# Side-chain changes in a minibinder against a Sunxiuqinia TonB C-terminal domain-containing protein

Target sequence: MLTLNTSSAQNQKEKEETVWLIASELPNFQYKSGSSMYESFALYVQDSLRLPAPECQGKVLVSFVVEKDSTISTVEIRQGLDNCPGYDKEVRRLLQSMPAWTPGKNNGETVRFSMRMPIIFQLKP

Starting binder: DFEVAQVFQQAILEEMEGPDEKPSPEQVEKAKEKLRKLEEKYKKKGEKKKAKYARAAIKAVEENEDKGIPVEKILDAVMMALADQPQKLQNGEN

Folding the sequences together gives this model.
Amino acid sequence: MLTLNTSSAQNQKEKEETVWLIASELPNFQYKSGSSMYESFALYVQDSLRLPAPECQGKVLVSFVVEKDSTISTVEIRQGLDNCPGYDKEVRRLLQSMPAWTPGKNNGETVRFSMRMPIIFQLKP
Amino acid sequence: DFEVAQVFQQAILEEMEGPDEKPSPEQVEKAKEKLRKLEEKYKKKGEKKKAKYARAAIKAVEENEDKGIPVEKILDAVMMALADQPQKLQNGEN
């Protein structure tokens, strides 16, 4: 019993730290008149992204965890920009500046959830 | 508009233990069929932009399904393909 409780404590700790990729209710992000989380995120990027240089055009694919307390953590660059020194720093600044997310849920319980999001680096017209 | 990405991610990951696994042909086809149903739904509703997103996702899966890569890389490819679609701007329709 104590051995199972010790093992259960480690398993429970790992499960409490579990990051989900499937959820019954996905995390949400509302920004301006975006009609979906992805549209809201694209609008936020359009408004807020600061190109490090004019040659910094292309797509960055980022992942991050939406935490149970609505904050963001564990930012990873899945695909970067080859010819854009400073893109990593700008992506991290952009994500840290976002309004709070609504966390995802599984069966009514808030979960940690990993999002994949493209960030379009382009000159504004 | 990006409901497509949510449908695919849930469908392909539903029967896998993790994103680092390589999907079976059956798992890929199951997920693609959900995307085809979504494309048809949007076409019937006259939602051409959303149907194009569904088609782009299907194409991205087809371009990657035979590469022997983990599902997370296929998800990355789908997300990048959807980012290439005009989410707010459509050059051929402006």

The target is a TonB C-terminal domain-containing protein from Sunxiuqinia, possibly just one domain of it. The 94-residue binder meets it mainly through two helices. Helix 1 lies against target loop residues L21, I22 and L26 and reaches Y38 in a target helix. Helix 4 crosses the target's strands, where nonpolar L61 and P118 sit among positively charged K59, R78 and R116.

All structures and outcomes here come from computation, with nothing measured. Each mutant is made from, and compared with, the best design so far, which I call the working design.

## Helix 1, the target's L21 loop and the surrounding site

The Q9->L mutant's predicted affinity for the target is about unchanged. In binder helix 1, Q9 hydrogen-bonds to the backbone of target L21. Leucine gives up that bond and rests against target L21 and I22 in a shifted pose, while binder L13 loses its own contact with L21. Gains and losses may simply cancel, and the change is not kept.

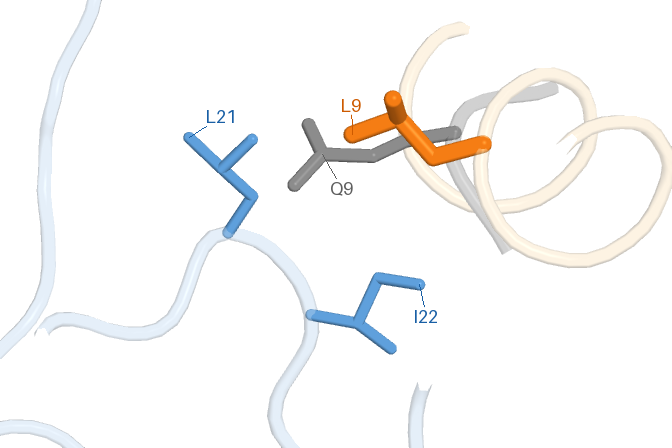
Q9->L beside target L21 and I22, with the old binder overlaid on the new pose, the old side chain gray, the new one orange and target residues blue. In every panel, a dashed line is a polar contact in that particular model; the text follows the consensus of the predictions, so the two can differ.

For F2->W/Q6->L/D76->I, the prediction is a large setback. Binder W2 retains target Y38 and adds P118, but L6 leaves target L26 and only grazes M37. In helix 4, I76 still touches target L61 and R78 but cannot make aspartate's salt bridges to R78 and R116. Lost charge pairing is a plausible cause, although the three changes are not separated.

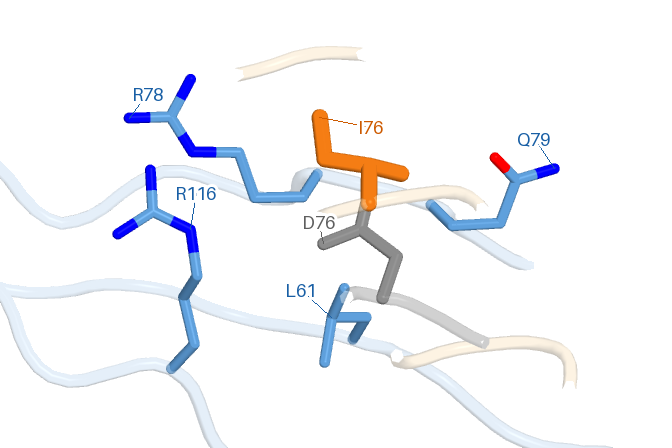
D76->I with target L61, R78, Q79 and R116.

The D1->K/L13->E mutant is expected to bind far less avidly than the working design. Binder D1 hydrogen-bonds to target S36 but sits near the like-charged E39, whereas K1 finds no lasting partner. In helix 1, E13 keeps target I22 and loses L21. A carboxylate is costly to strip of water, so it probably suits this greasy patch poorly.

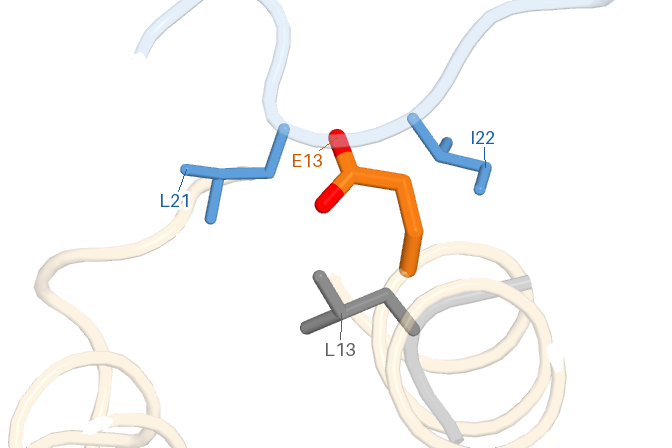
L13->E next to target L21 and I22.

The D1->Y/P19->A/D84->E mutant is predicted to lose affinity. Binder Y1 trades the hydrogen bond to target S36 for contact with Y38 and P118. In the binder's loop, A19 lacks proline's contact with target L21, and in helix 4, E84 touches target K59 without the salt bridge D84 makes. Conserving a charge does not guarantee conserving its interaction.

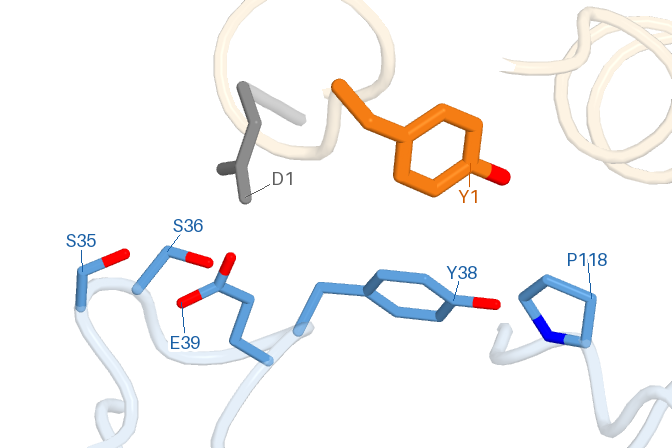
D1->Y among target S36, Y38, E39 and P118.

In the predictions, L13->Q appears to compromise binding severely. The pose moves, Q13 holds target I22 but not L21, and binder Q9 loses its hydrogen bond to the L21 backbone. Since this lone, uncharged replacement does so much damage, position 13 likely needs leucine's nonpolar surface. The starting binder is still the working design.

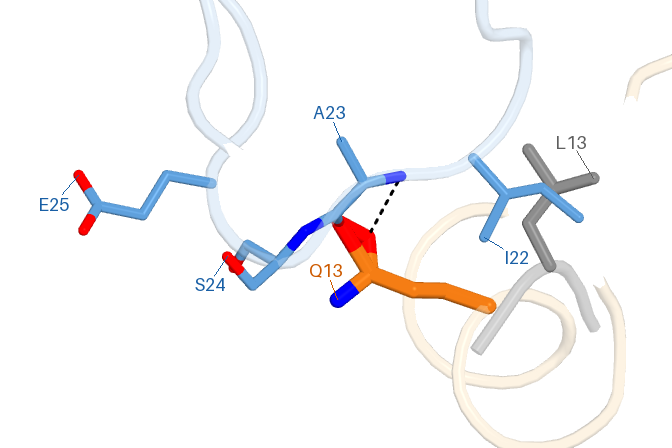
L13->Q near target I22, A23, S24 and E25, with the old binder overlaid on the new pose.

The Q9->I mutant's computed affinity increases, and it becomes the working design. Isoleucine itself makes no stable target contact. The pose adjusts so that binder Q6 takes over the bond to the target L21 backbone, F2 reaches target P118 and M79 reaches target L61, while E72 loses its salt bridge to target R116. The benefit looks indirect. Q6 gains the same bond with leucine at position 9, however, so that bond alone cannot explain it.

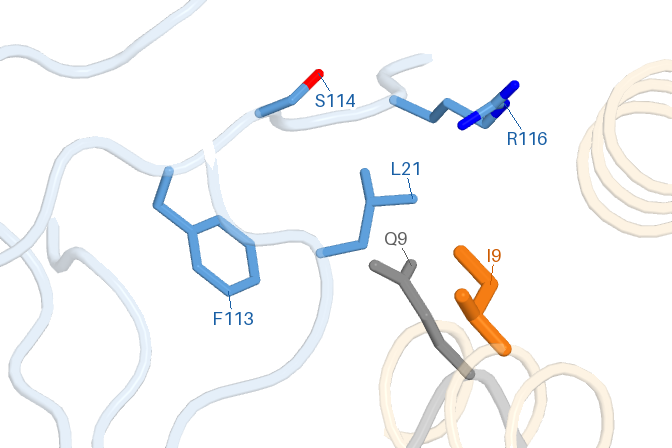
Q9->I with target L21, F113, S114 and R116.

## Helix 4 and the target's strands

For E3->Q/P19->F/D76->Y, the computed result is a major setback. In the working design, E3 touches target Y38, P19 touches target L21, and D76 pairs with target R78 and R116. The mutant cannot be placed reliably, so its contacts are unknown. Bulky, neutral tyrosine cannot supply those salt bridges, which makes it one suspect.

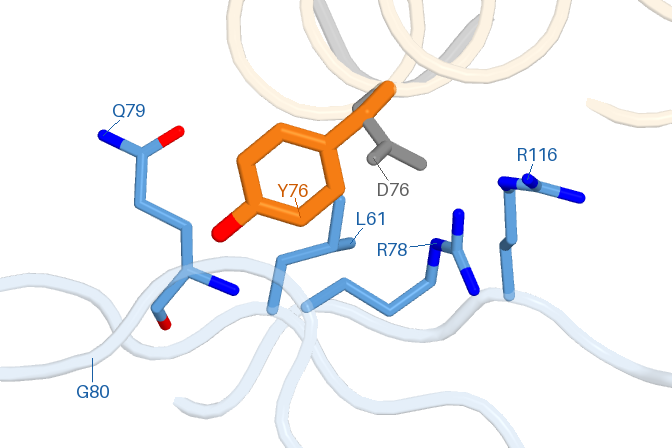
D76->Y near target L61, R78, Q79 and R116, with the mutant overlaid on the earlier design's pose.

The M80->Q mutant is expected to bind much less avidly than the working design. Binder M80, in helix 4, nestles against target K59, L61 and Q79, and with glutamine no trustworthy binding arrangement emerges. The side chains are similar in size, so the likely problem is putting a polar amide where methionine covers leucine and the carbon stems of its neighbors.

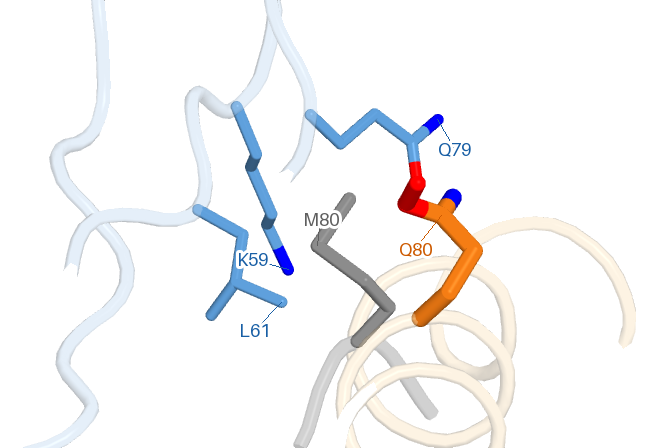
M80->Q with target K59, L61 and Q79.

The M80->I/D84->Y/K88->T mutant is predicted to lose a great deal of affinity. Binder I80 retains target L61 and Q79 but not K59, and Y84 leans on K59 without a salt bridge. Position 88 has no lasting target contact either way. A shorter, branched residue at 80 and a missing charge at 84 may together loosen the hold on this lysine.

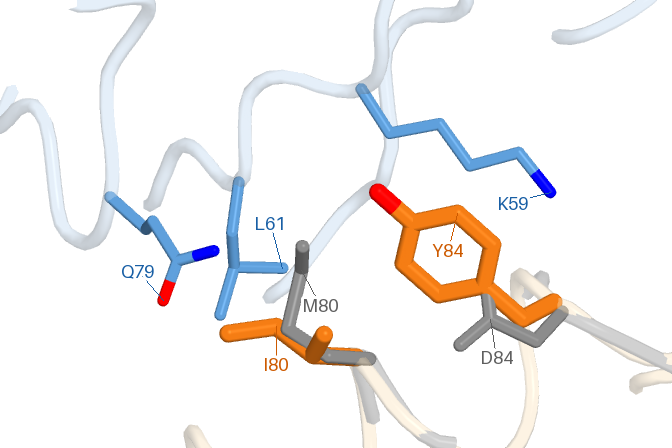
M80->I and D84->Y beside target K59, L61 and Q79.

As modelled, P86->W/Q87->E appears to boost binding, and both changes join the working design. Neither original residue steadily engages the target. Now W86 and E87 both lie against target I120, and E87 also forms a salt bridge with target K59. This extends the interface along helix 4, and removing proline may help the helix too. The pair shares the credit, since neither is tried alone.

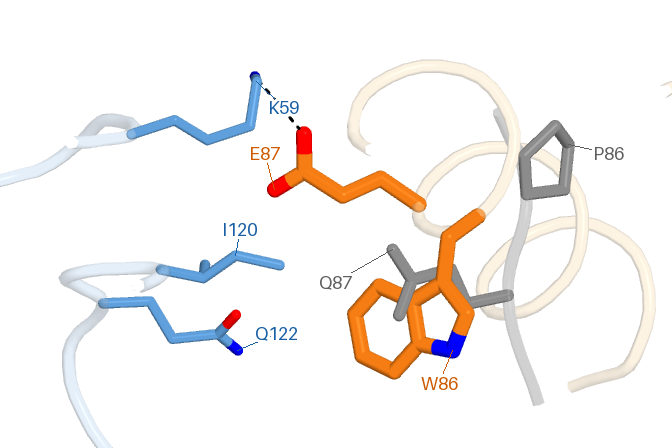
P86->W and Q87->E near target K59, I120 and Q122, with the old binder overlaid on the new pose.

The Q6->L/M79->Y/E87->V mutant's predicted affinity decreases. Binder L6 keeps target L26 and adds Y38 but loses the bond to the L21 backbone. Y79 meets target L61 and R116 just as methionine does, while V87 keeps target I120 and gives up K59. The lost polar interactions may outweigh gains elsewhere, including new bonds from binder E3 to the backbone of target M37 and Y38.

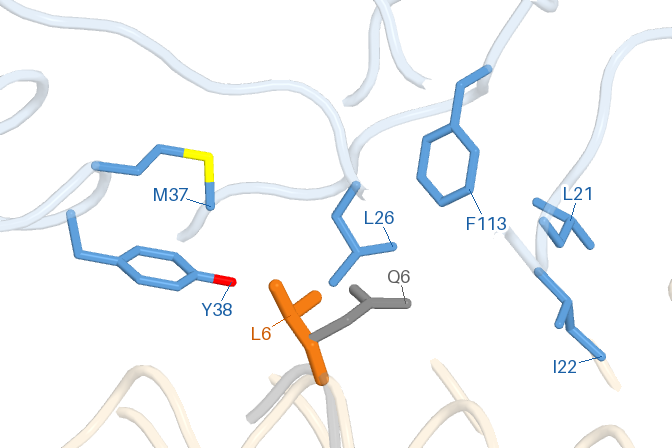
Q6->L among target L21, L26, M37 and Y38.

For L75->E/D76->P, the prediction is a severe setback. Binder L75 normally lies along target R116, and D76 pairs with both R78 and R116. The mutant has no dependable pose to inspect. Proline removes the charge at 76 and probably distorts helix 4, and a new acid next door evidently does not rescue the combination.

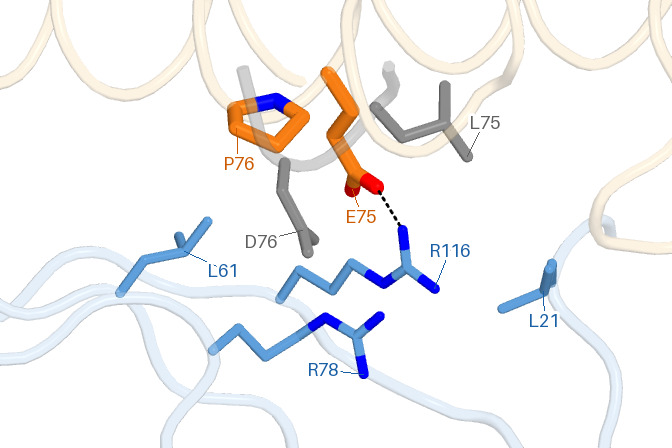
L75->E and D76->P with target L21, L61, R78 and R116.

## Helix 2 and the middle of the interface

The Y42->F mutant is expected to bind about as well as the working design. Binder position 42 is in helix 2, and neither ring steadily contacts the target, which fits the small effect of removing a hydroxyl. Elsewhere, binder P19 leaves target L21, and binder K73 is no longer near the like-charged target R78. Tyrosine stays.

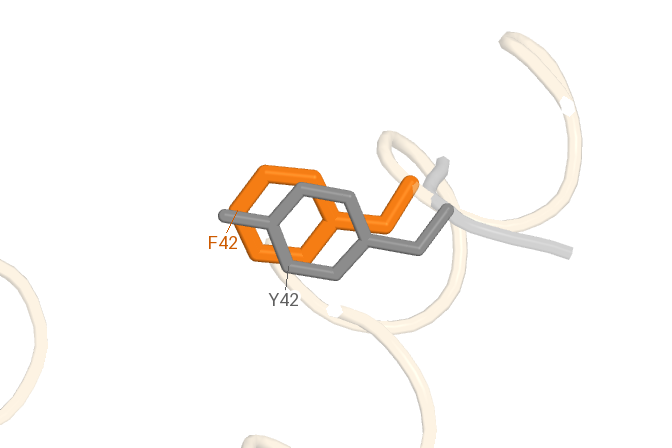
Y42->F, with no target residue near enough to draw.

The A5->G/L13->F mutant is predicted to lose affinity. Binder A5 only brushes target Y38, and glycine loses even that. F13 reaches target L21 and I22 as leucine does, although binder M79 loses target L61. The contacts do not settle the cause: glycine may loosen helix 1, or the larger ring may fit less well.

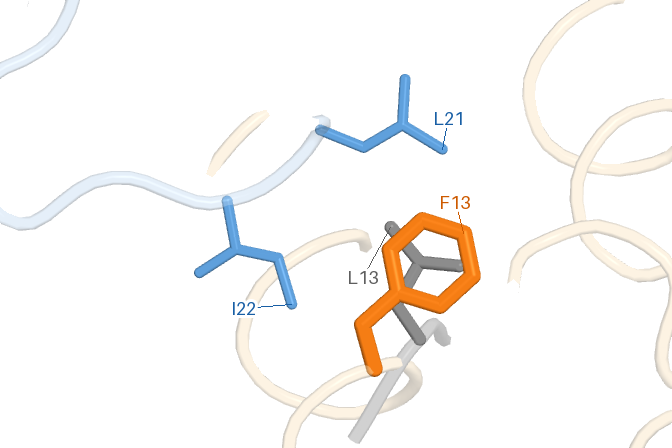
L13->F beside target L21 and I22.

In the predictions, A5->M/Q10->F/M80->Q appears to compromise binding badly. The helix 1 changes add bulk at positions facing target Y38 and I22, and no reliable placement shows what they do there. The glutamine at 80 is very damaging by itself in an earlier working design, so it could account for this result without either companion.

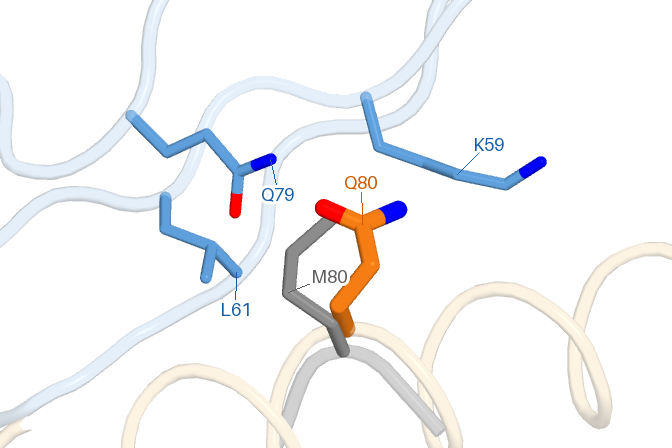
M80->Q near target K59, L61 and Q79.

The Q6->M/E72->Y/M80->D mutant's computed affinity falls sharply, and its pose is too uncertain to read. Methionine cannot replace Q6's hydrogen bond to the target L21 backbone, and tyrosine cannot replace E72's salt bridge to target R78. Aspartate at 80 would put a short, charged group by target L61. Any of these could contribute.

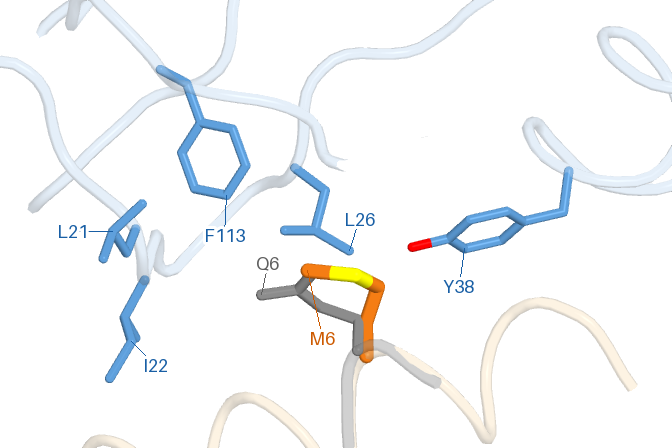
Q6->M near target L21, I22, L26 and Y38, with the mutant overlaid on the earlier design's pose.

For D76->N/M79->I, the modelled result is a setback. Binder N76 still touches target L61, but a hydrogen bond to R116 replaces the salt bridges to R78 and R116. I79 keeps target L61 and R116 and adds P118, while binder L75 loses R116. Asparagine has nearly aspartate's shape, so this suggests that charge matters at 76, though I79 may share the blame.

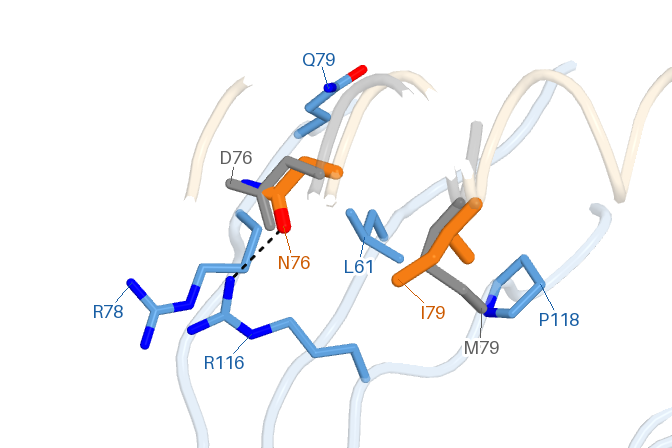
D76->N and M79->I with target L61, R78, R116 and P118.

## Around target M37 and Y38

The E3->D/Q6->Y/P19->L mutant is expected to bind more avidly than the working design, and all three changes are carried forward. Where binder E3 only skims target Y38, the shorter D3 touches M37 and hydrogen-bonds to the backbone of both. Y6 gives up the bond to target L21, but its ring spans L26, M37 and M115, and it bonds to the R116 backbone. L19 preserves the contact with target L21.

Elsewhere, binder Q10 gains a bond to the target A23 backbone, and W86 reaches target Y38. Tyrosine's broad ring and polar tip seem well matched to this spot, but no single change can be given the credit.

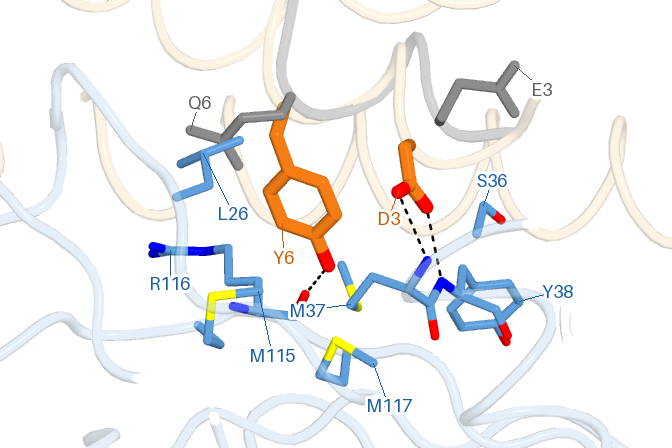
Q6->Y and E3->D among target L26, M37, Y38, M115 and R116.

The Y6->I/A83->L/E87->R mutant is predicted to lose much of its affinity. Binder I6 keeps only target L26, and D3 loses its bonds to target M37 and Y38, hinting that Y6 helps position it. L83 adds target I120 to alanine's K59 and P118. R87 merely grazes target K59 and I120, replacing a salt bridge with a like charge. Losses along both helices probably contribute.

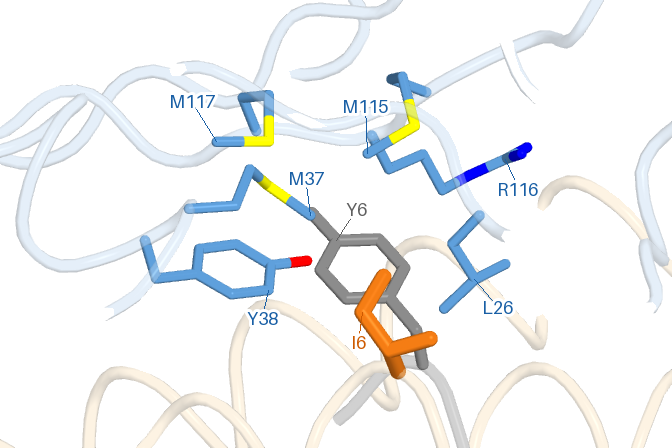
Y6->I with target L26, M37, Y38, M115 and R116.

## The whole interface

The best design carries E3->D/Q6->Y/Q9->I/P19->L/P86->W/Q87->E. It is predicted to bind far better than the start, and its interface is modelled with confidence.

Final binder: DFDVAYVFIQAILEEMEGLDEKPSPEQVEKAKEKLRKLEEKYKKKGEKKKAKYARAAIKAVEENEDKGIPVEKILDAVMMALADQWEKLQNGEN

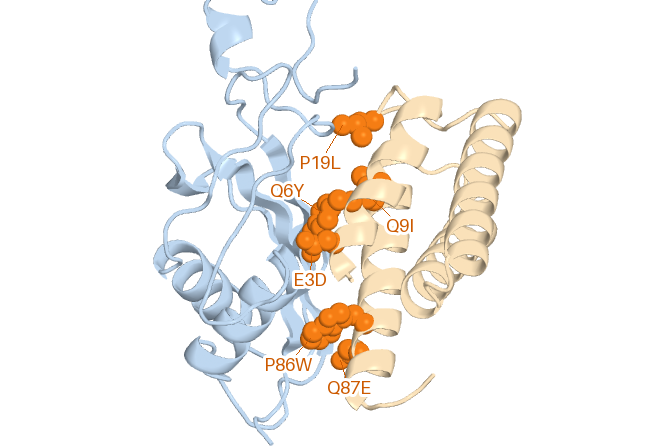
The final complex, with the target pale blue, the binder pale orange and side chains that differ from the start as orange spheres.

On binder helix 1, the predictions favor leucine at 13 against target L21 and I22, and isoleucine at 9, apparently for its effect on the pose. They also favor a short acid at 3 and tyrosine at 6, both bonding to target backbone, in combination with leucine at loop position 19. Binder F2 supplies an aromatic contact with target Y38 and P118.

On helix 4, they favor nonpolar contacts interspersed with acids. Methionines at 79 and 80 cover target L61, and tryptophan at 86 reaches target Y38, A42 and I120. Binder E72 and D76 complement target R78 and R116, while D84 and E87 pair with target K59.

The clearest things to avoid are polar replacements at binder 13 and 80, where glutamine alone sharply weakens predicted binding. Mutants with several changes also argue, less directly, against removing the acids at 76 and 87, putting an aliphatic residue at 6, or placing proline in the middle of helix 4.